# A minibinder against a Knr4/Smi1-like domain-containing protein

The target was a Knr4/Smi1-like domain-containing protein from *Corynebacterium*.

Target sequence: MINLEDFAGFEDSYAFGKGSRLREIEAGFAEAPAWLPEDFKYLFTQCDRWALVGVEMFSPLPVPYSPDRRALTLNAEFHEDYPGHDDLFAAGEMGDNDYLVLQYVEDAVMCGYFNTEDEEWFGKKFPSLTAWAYACLKANGDPSV

Starting minibinder: MKKELFRKLKRLFKYFNRSMFRGGKFDPELRRELYDTLYEVLEEAKDDEELRELIEALIEILERGEEKGFTIREKFEVFRLAREILKKLR

The two are predicted to dock like this:
């Protein structure tokens, strides 16, 4: 589980808003894959928008200043643009057309970067979103190198 | 042509989008390279009004924000504009 207080002093972490009620967040993910992990789903009880090391995470709910940016809407676009990746869920975008993605593999959910030009992973895969987030703290930046 | 500009902007945008959420202090050489590249895309995009509008909007925000600081709305808008510009260039 990610506790945003752990990132309060981290220069590469920018959180905005106080978050939403758990029921609203669960409703926003109602049609998401059943395998979505709790550390991603419950992130937005702590904030409305979060950018970590150049990755803006996708909220299940309308976000301030960008009400159309919802996780399921953006994932519909992701899968339309990049078919053949049904095991992936785009958890965030890097603003350079690459994504942070979650993948369901053998009862685990892996996390890593997805290159849209080549349609493949790049860099290190992490055993969870939480592991990726805290690896950013440990590396004081992008942990994929 | 477009592929070369796309890859150059992709690299520059990765740096600038991250820097935007860190207070918007930019390396002078990368800043110059970004503006040079954006103006090069403007010259190549004279028949694509939508792309020109995206680039002009980005330049306006960057120039204002470097002088007066970036608002929260501008930080997220730069992120969106970068995404849309790259989508039009691929």
């Amino acid at each position: 589980m990610i506790n945003l207080e752990d990132f309060a002093g981290f220069e590469d972490s920018y959180a905005f808003g106080k978050g939403s009620r758990l029921r609203e967040i669960e409703a926003g993910f109602a049609e998401a894959p059943a395998w979505l992990p709790e550390d991603f789903k419950y992130l937005f009880t702590q904030c409305d928008r979060w950018a970590l090391v150049g990755v803006e995470m996708f909220s299940p709910l309308p976000v301030p200043y960008s009400p159309d940016r919802r996780a399921l809407t953006l994932n519909a676009e992701f899968h339309e643009d990049y078919p053949g990746h049904d095991d992936l869920f785009a958890a965030g975008e890097m603003g350079d057309n690459d994504y942070l993605v979650l993948q369901y593999v053998e009862d685990a959910v892996m996390c890593g970067y997805f290159n849209t030009e080549d349609e493949e992973w790049f860099g290190k895969k992490f055993p969870s979103l939480t592991a990726w987030a805290y690896a950013c703290l440990k590396a004081n930046g992008d942990p994929s190198v | 042509m477009k592929k070369e500009l796309f890859r150059k902007l992709k690299r520059l945008f990765k740096y600038f989008n991250r820097s935007m959420f860190r207070g918007g202090k930019f390396d002078p050489e990368l800043r110059r390279e970004l503006y040079d590249t954006l103006y090069e895309v403007l010259e190549e995009a004279k028949d694509d009004e939508e792309l020109r509008e995206l680039i002009e909007a980005l330049i306006e925000i960057l120039e204002r924000g470097e002088e007066k600081g970036f608002t929260i709305r501008e930080k997220f808008e730069v992120f969106r504009l970068a995404r849309e510009i790259l989508k039009k260039l691929r």

All structures and outcomes described here were computed, and none rests on a binding measurement.

## Helix 4 and the start of helix 1

The first design introduced R7A and R83Q into the starting binder, which served as the current lead. Arg7, on helix 1, formed a salt bridge with target Glu117, while Arg83, on helix 4, paired with target Glu77 and Glu93 despite lying near target Arg69. The design was far inferior by the score, and no reliable pose emerged. Removing two positive charges probably weakened attraction to this acidic surface.

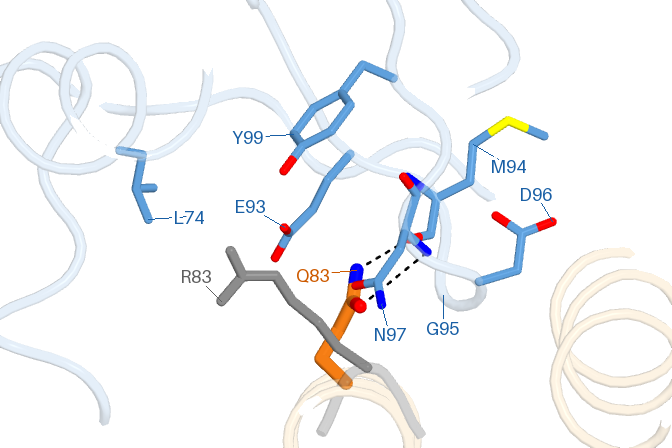
R83Q near target Glu93, Asn97 and Tyr99, with the old side chain gray, the new one orange and target residues blue. Throughout, dashed lines are the polar contacts of just the one model drawn; the discussion ignores those that don't recur across predictions.

R7H was next paired with F76I, replacing the partner of target Glu117 and a helix 4 ring that rested on target Tyr14, Arg49 and Glu56. The predicted effect was negative, and the binder's placement became uncertain. Histidine is mostly uncharged and isoleucine offers no flat face, so either substitution could have been responsible.

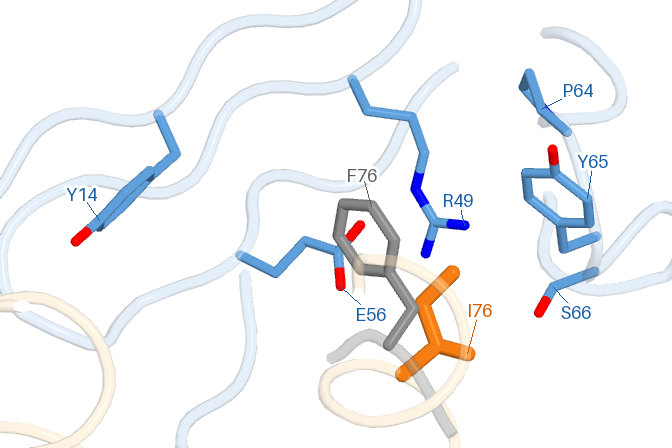
F76I beside target Tyr14, Arg49 and Glu56.

F76M and F79E changed that same ring and its neighbour Phe79, which lay against target Glu56, Glu93, Met94 and Gly95. Predicted affinity was much lower, with no dependable model of the complex. Besides the loss of aromatic surface, a glutamate placed near two target carboxylates would be expected to repel them.

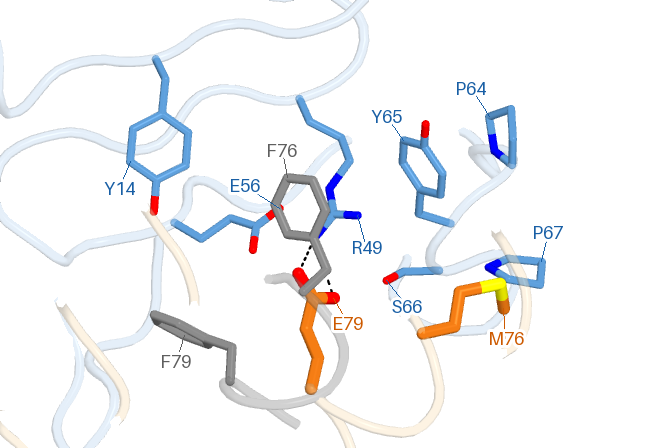
F79E and F76M, with target Tyr14, Arg49, Glu56 and Tyr65.

F79L altered the Phe79 contact in another way, together with R90K in the binder's terminal loop, where Arg90 packed against and hydrogen-bonded to target Tyr82. The modelled interface improved, and this design became the current lead. Leu79 settled against target Tyr14 and Gly54, and Lys90 kept the hydrogen bond. Binder Arg18 exchanged its salt bridge to target Asp12 for one to Asp142. A smaller nonpolar residue at 79 may have allowed better seating, although its contribution was not isolated.

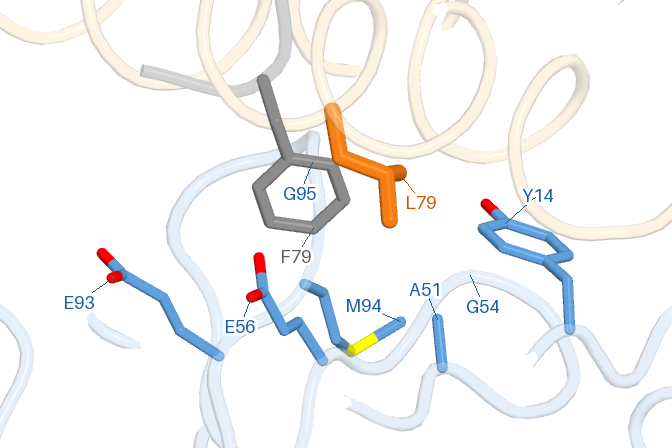
F79L among target Tyr14, Gly54, Glu56 and Glu93.

## The polar contacts of both helices

R22Y and R73F replaced two arginines with aromatic residues. Arg22, on helix 1, engaged target Asp12 and the Asn140 backbone, and Arg73, on helix 4, leaned on target Tyr65. The score was essentially unchanged, and the current lead was retained. Tyr22 only grazed target Glu11, whereas Phe73 met both Phe16 and Tyr65 of the target. Added packing may have offset the lost polar contacts.

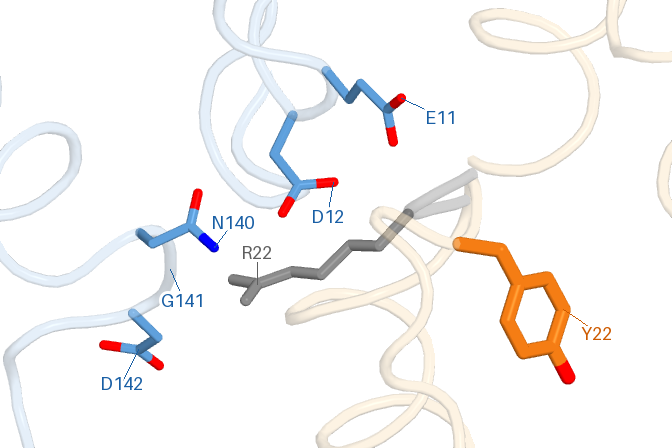
R22Y near target Glu11, Asp12 and Asn140.

The following design combined F6Y, K14H and K87W. On helix 1, Phe6 touched target Glu117 and Lys14 touched target Asp96; on helix 4, Lys87 brushed target Asn97. The modelled interface deteriorated sharply, leaving no trustworthy pose. Exchanging two lysines for largely neutral rings plausibly reduced charge complementarity.

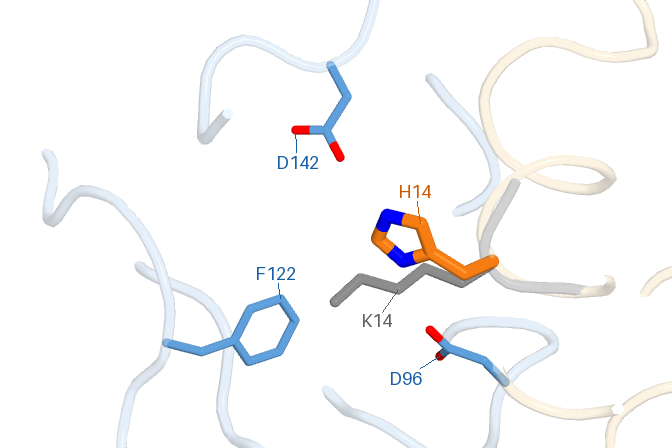
K14H with target Asp96, Phe122 and Asp142.

N17D and R83Y altered a helix 1 asparagine loosely adjoining target Val53, Gly54, Gly95 and Asp96, and the arginine bridging to target Glu93. The predicted effect was strongly negative, and the binder could not be placed with confidence. Both mutations made it more negative, which probably suited these acidic surroundings poorly.

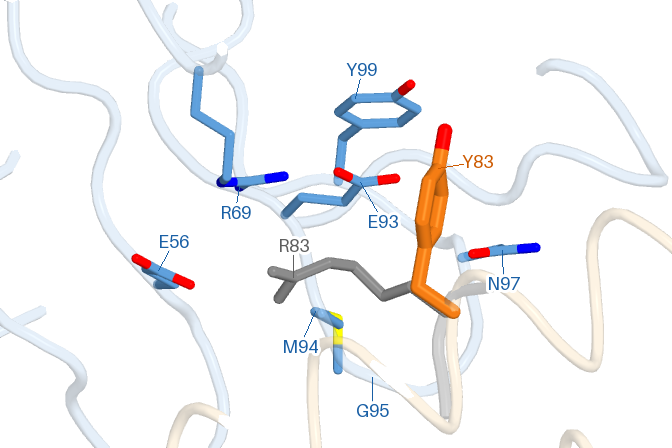
R83Y, laid onto the earlier design's pose, near target Glu56, Arg69 and Glu93.

K14R and R22K interchanged the basic residue types at two helix 1 sites, where Lys14 lay on target Asp96 and Arg22 contacted target Asp12 and Asn140. This design was superior by the score and became the current lead. In a shifted pose, Arg14 packed on target Met94 and Asp96, hydrogen-bonded to the Val53 backbone and formed a salt bridge with Asp142. Lys22 kept the bridge to target Asp12, packed on Glu11 and Tyr14, and made a backbone hydrogen bond with the latter. Binder Asn17 also reached the backbone of target Gly54 and Met94. Preserving charge while changing reach seemed to suit these loops.

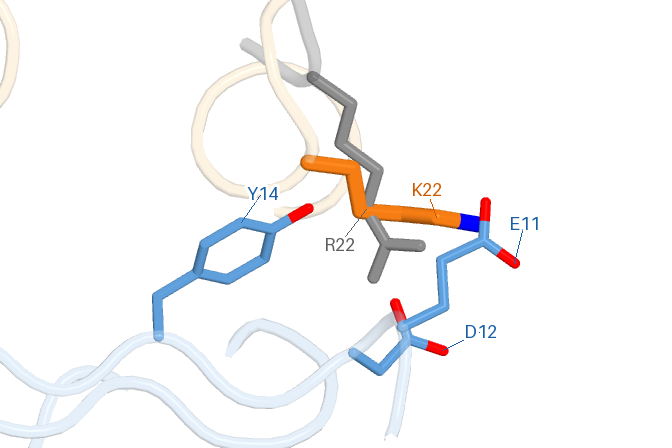
R22K, with the old binder laid onto the new pose, beside target Glu11, Asp12 and Tyr14.

R14L, N17I and F76I replaced the arginine and asparagine just described, along with the ring now resting on target Arg49, Glu56, Val63 and Arg69. Predicted affinity was far lower, and no credible pose was obtained. Aliphatic side chains at 14 and 17 cannot donate hydrogen bonds to the target backbone, which may have compounded the loss of the ring.

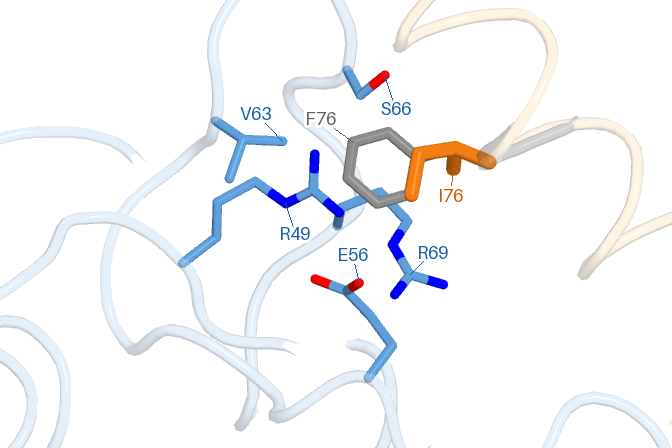
F76I, laid onto the earlier design's pose, with target Arg49, Glu56, Val63 and Arg69.

## Outlying positions and the loops they flank

K8R on helix 1 and E67K on helix 3 changed residues with no persistent target contact. The predicted effect was negligible, so neither was carried forward. The new residues also stayed clear of the target, suggesting that added positive charge achieved little away from the interface.

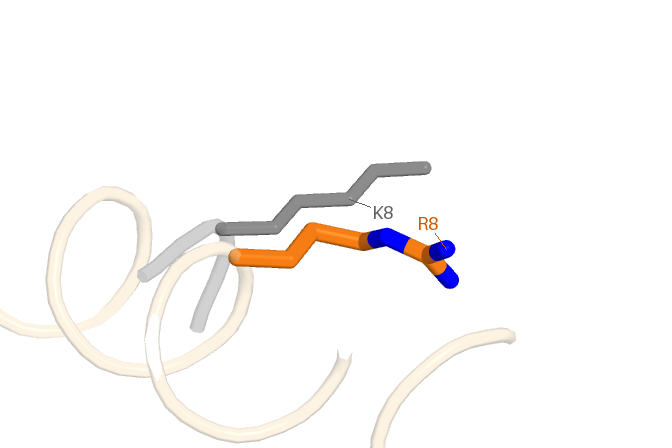
K8R, with no target residue close enough to be drawn.

I72M and K87F changed helix 4, where Ile72 lightly touched target Arg49 and Lys87 now formed a salt bridge with target Asp81. The design was markedly inferior by the score and lacked a reliable pose. Phenylalanine could not replace the ion pair, a plausible cause, though the methionine may also have contributed.

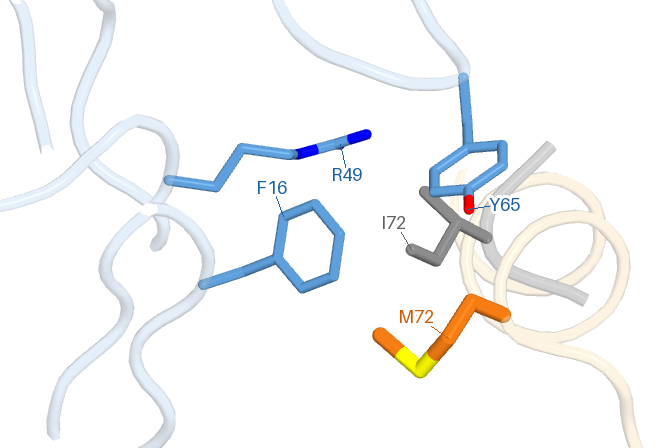
I72M near target Phe16, Arg49 and Tyr65.

R18L, K22R and I72L came next. Arg18 paired with target Asp12 and covered Val53 and Gly54, Lys22 contacted target residues Glu11, Asp12 and Tyr14, and Ile72 skimmed target Arg49. The modelled interface deteriorated greatly. Leu18 retained only target Val53, Arg22 kept Asp12 but traded Tyr14 for the Asn140 backbone, and Leu72 met target Phe16. Binder Phe76 and Leu79 lost packing as well, so the changes probably disturbed the seating of both helices.

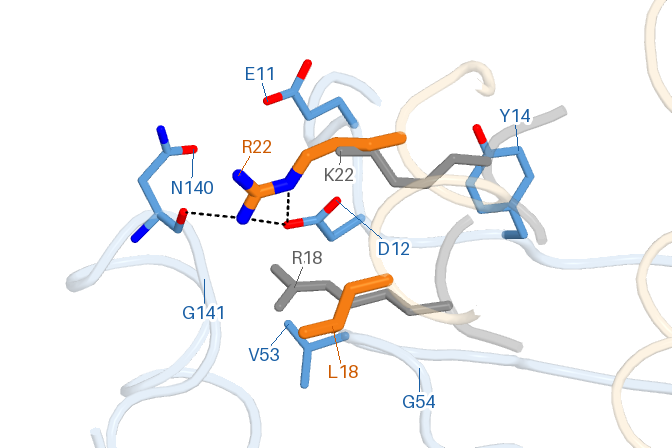
K22R and R18L with target Asp12, Tyr14, Val53 and Asn140.

## The face of helix 4

L79H and R83T altered two residues converging on target Glu93: Leu79 packed against it and Glu56, and Arg83 formed a salt bridge with it. Predicted affinity was lower. His79 lay on target Glu93 and Gly95, while Thr83 made a hydrogen bond to Glu93. Binder Asn17 switched from the backbone of target Gly54 and Met94 to that of Gly95. A neutral hydrogen bond may have been a poor substitute for the ion pair.

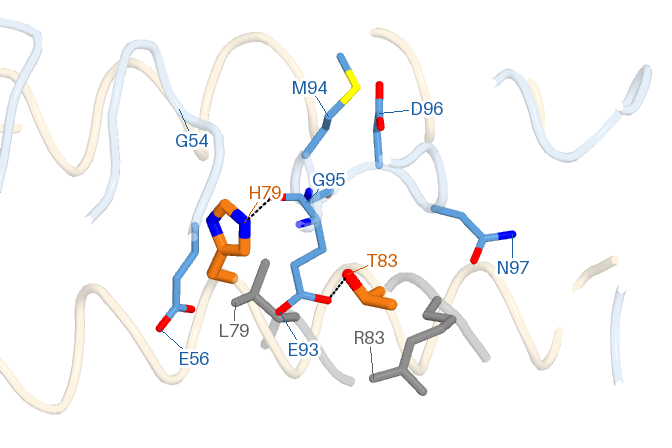
L79H and R83T around target Glu56, Glu93 and Gly95.

R73L and K87R replaced the arginine on target Tyr65 and the lysine paired with target Asp81. A large negative effect was predicted. Leu73 packed on target Phe16 and Tyr65, and Arg87 bridged to target Glu77 instead. On helix 1, Phe13, Arg14 and Asn17 each lost contact with part of the target, although Arg18 gained Asp142. The local contacts looked reasonable and did not explain the size of the decline.

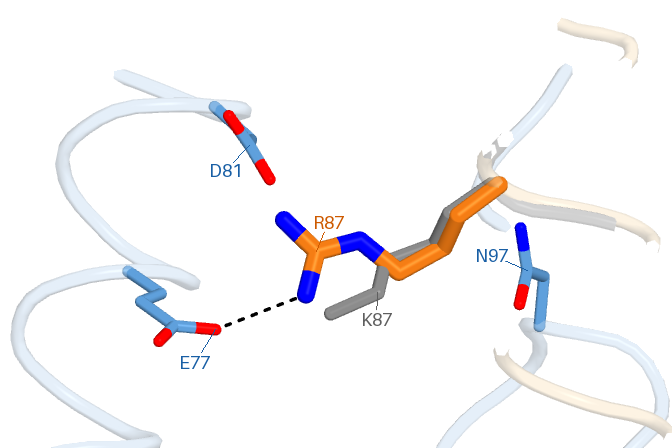
K87R, with the old binder laid onto the new pose, near target Glu77, Asp81 and Asn97.

R18Y, F76K and K90H affected the arginine paired with target Asp12, the ring between target Arg49 and Arg69, and the lysine contacting target Thr116 and Glu117. By the score the design was far inferior, and its pose was unresolved. Two charges facing acidic residues were removed, and a lysine was introduced where target arginines would probably repel it.

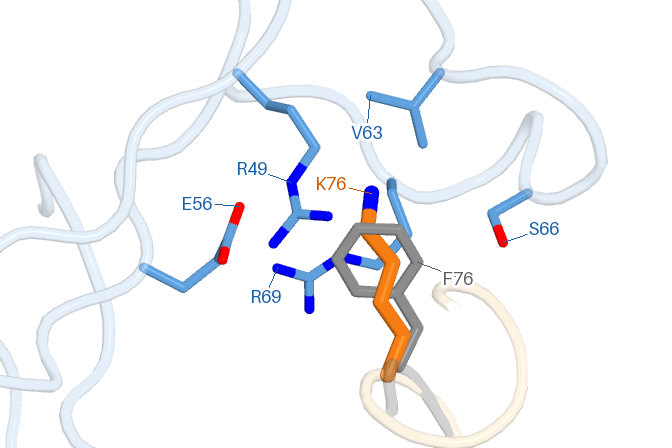
F76K, laid onto the earlier design's pose, with target Arg49, Glu56 and Arg69.

## Nonpolar positions and the region of target Tyr14

F13I, K22R and I72V changed a helix 1 ring lying on target Asp96, the lysine against target Tyr14, and the isoleucine near target Arg49. Predicted affinity fell steeply, and no convincing pose remained. Smaller, β-branched residues may have packed less well; the reversion at 22 might also have mattered, as both designs carrying it fared badly.

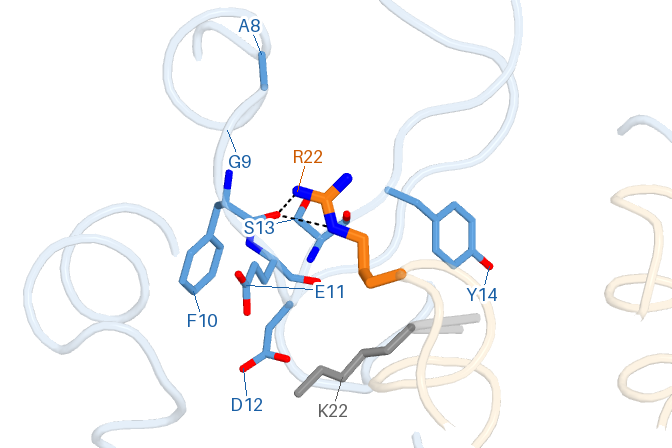
K22R beside target Glu11, Asp12 and Tyr14.

I72E and L86A replaced the light contact with target Arg49 and a helix 4 leucine covering target Asp96 and Asn97. The modelled interface deteriorated. Glu72 gained a salt bridge with target Arg49 and a hydrogen bond to Tyr14, but Ala86 reached only Asn97. Backbone hydrogen bonds linking binder Lys10 to target Asp96, and binder Phe21 and Lys22 to target Tyr14, disappeared. These losses apparently outweighed the new ion pair.

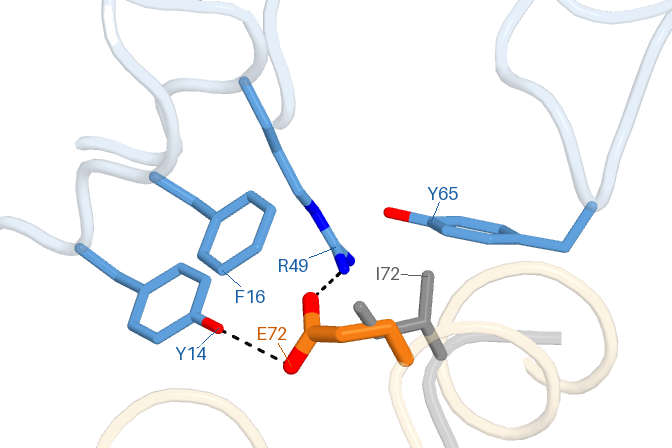
I72E among target Tyr14, Phe16, Arg49 and Tyr65.

R7Y and L79Y put tyrosines in place of the arginine paired with target Glu117 and the leucine on target Glu56 and Glu93. The predicted effect was strongly negative. Tyr7 merely packed on Glu117, while Tyr79 spread across target Gly54, Glu56 and Glu93 to Gly95, hydrogen-bonding to the Gly54 backbone. Binder Asn17 lost its own bond to Gly54, and Phe21 and Lys22 lost theirs to target Tyr14. The larger ring may have displaced helix 1, adding to the cost of the missing salt bridge.

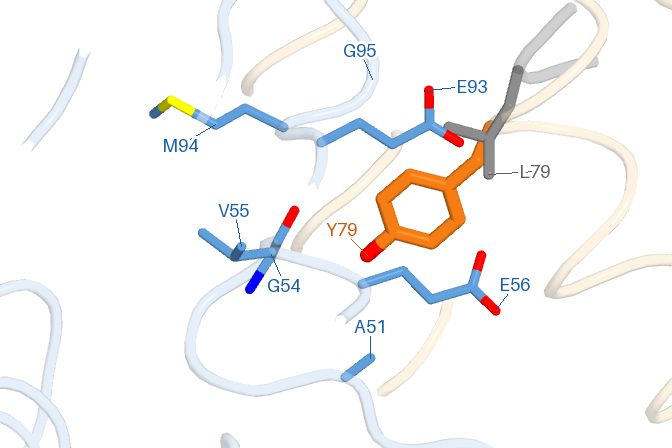
L79Y with target Gly54, Glu56, Glu93 and Met94.

Y15Q, F21L and L86M were then combined. On helix 1, Tyr15 had no lasting target contact, and Phe21 packed on target Tyr14 and Ala51, with a backbone hydrogen bond to Tyr14; Leu86 covered target Asp96 and Asn97. Predicted affinity was higher, and the design became the current lead. Gln15 remained free, Leu21 rested on target Ala51 and Gly54, and Met86 kept its predecessor's partners. Binder Lys87 gained packing on target Asn97, although Asn17 and Leu79 shed contacts. Leucine and flexible methionine may have fitted more easily, but the contacts offered no clear explanation.

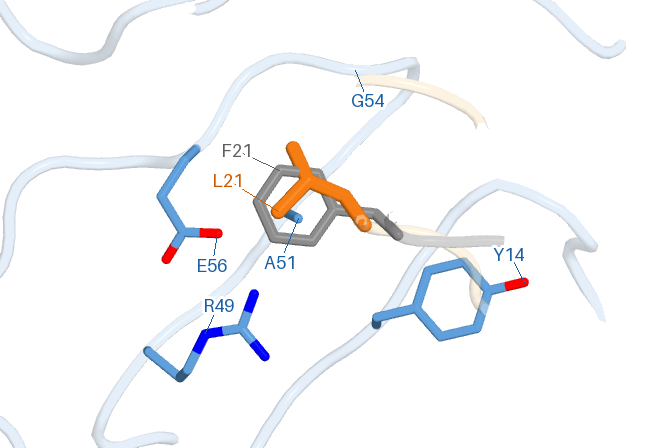
F21L near target Tyr14, Ala51 and Gly54.

## The interface as a whole

This last design was the best overall, far superior to the start by the score and with a confidently modelled interface. It carried K14R, Y15Q, F21L, R22K, F79L, L86M and R90K.

Final sequence: MKKELFRKLKRLFRQFNRSMLKGGKFDPELRRELYDTLYEVLEEAKDDEELRELIEALIEILERGEEKGFTIREKFEVLRLAREIMKKLK

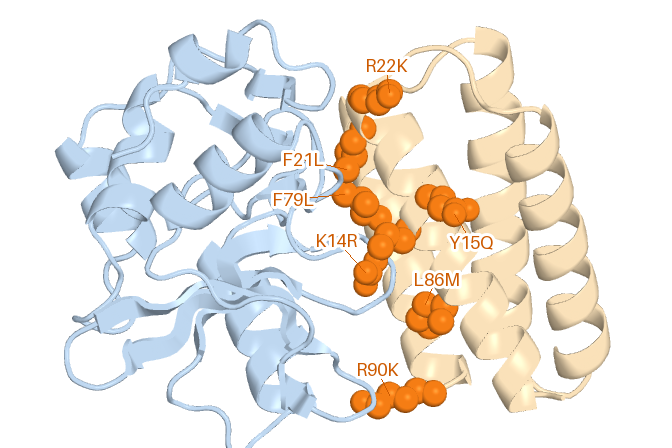
The final complex, with the target pale blue, the binder pale orange and side chains that differ from the start as orange spheres.

The predictions favored a binder that presented basic side chains to the target's acidic patches from helices 1 and 4. Lys10 served target Asp96, Asp98 and Glu117; Arg18 served Asp12; Arg83 served Glu77 and Glu93; and Lys87 served Asp81. Arginine was also favored at 7 and 14, and lysine at 22 and 90. Asn17 supplied hydrogen bonds to the backbone of target Met94 and Gly95.

Among the nonpolar positions, the models favored phenylalanine at 76, against target Arg49, Glu56 and Val63, with Phe6, Phe13 and Ile72 retained. Moderately sized residues suited the rest: leucine at 21 and 79, and methionine at 86 over target Asp96 and Asn97.

The predictions disfavored neutralizing the basic residues at 7, 14, 18, 83 and 87, placing acids at 17 or 79, replacing Phe76, and introducing polar rings at 79. New local contacts did not help when others were lost across the interface. Because every design combined mutations, these preferences remain inferences about individual positions.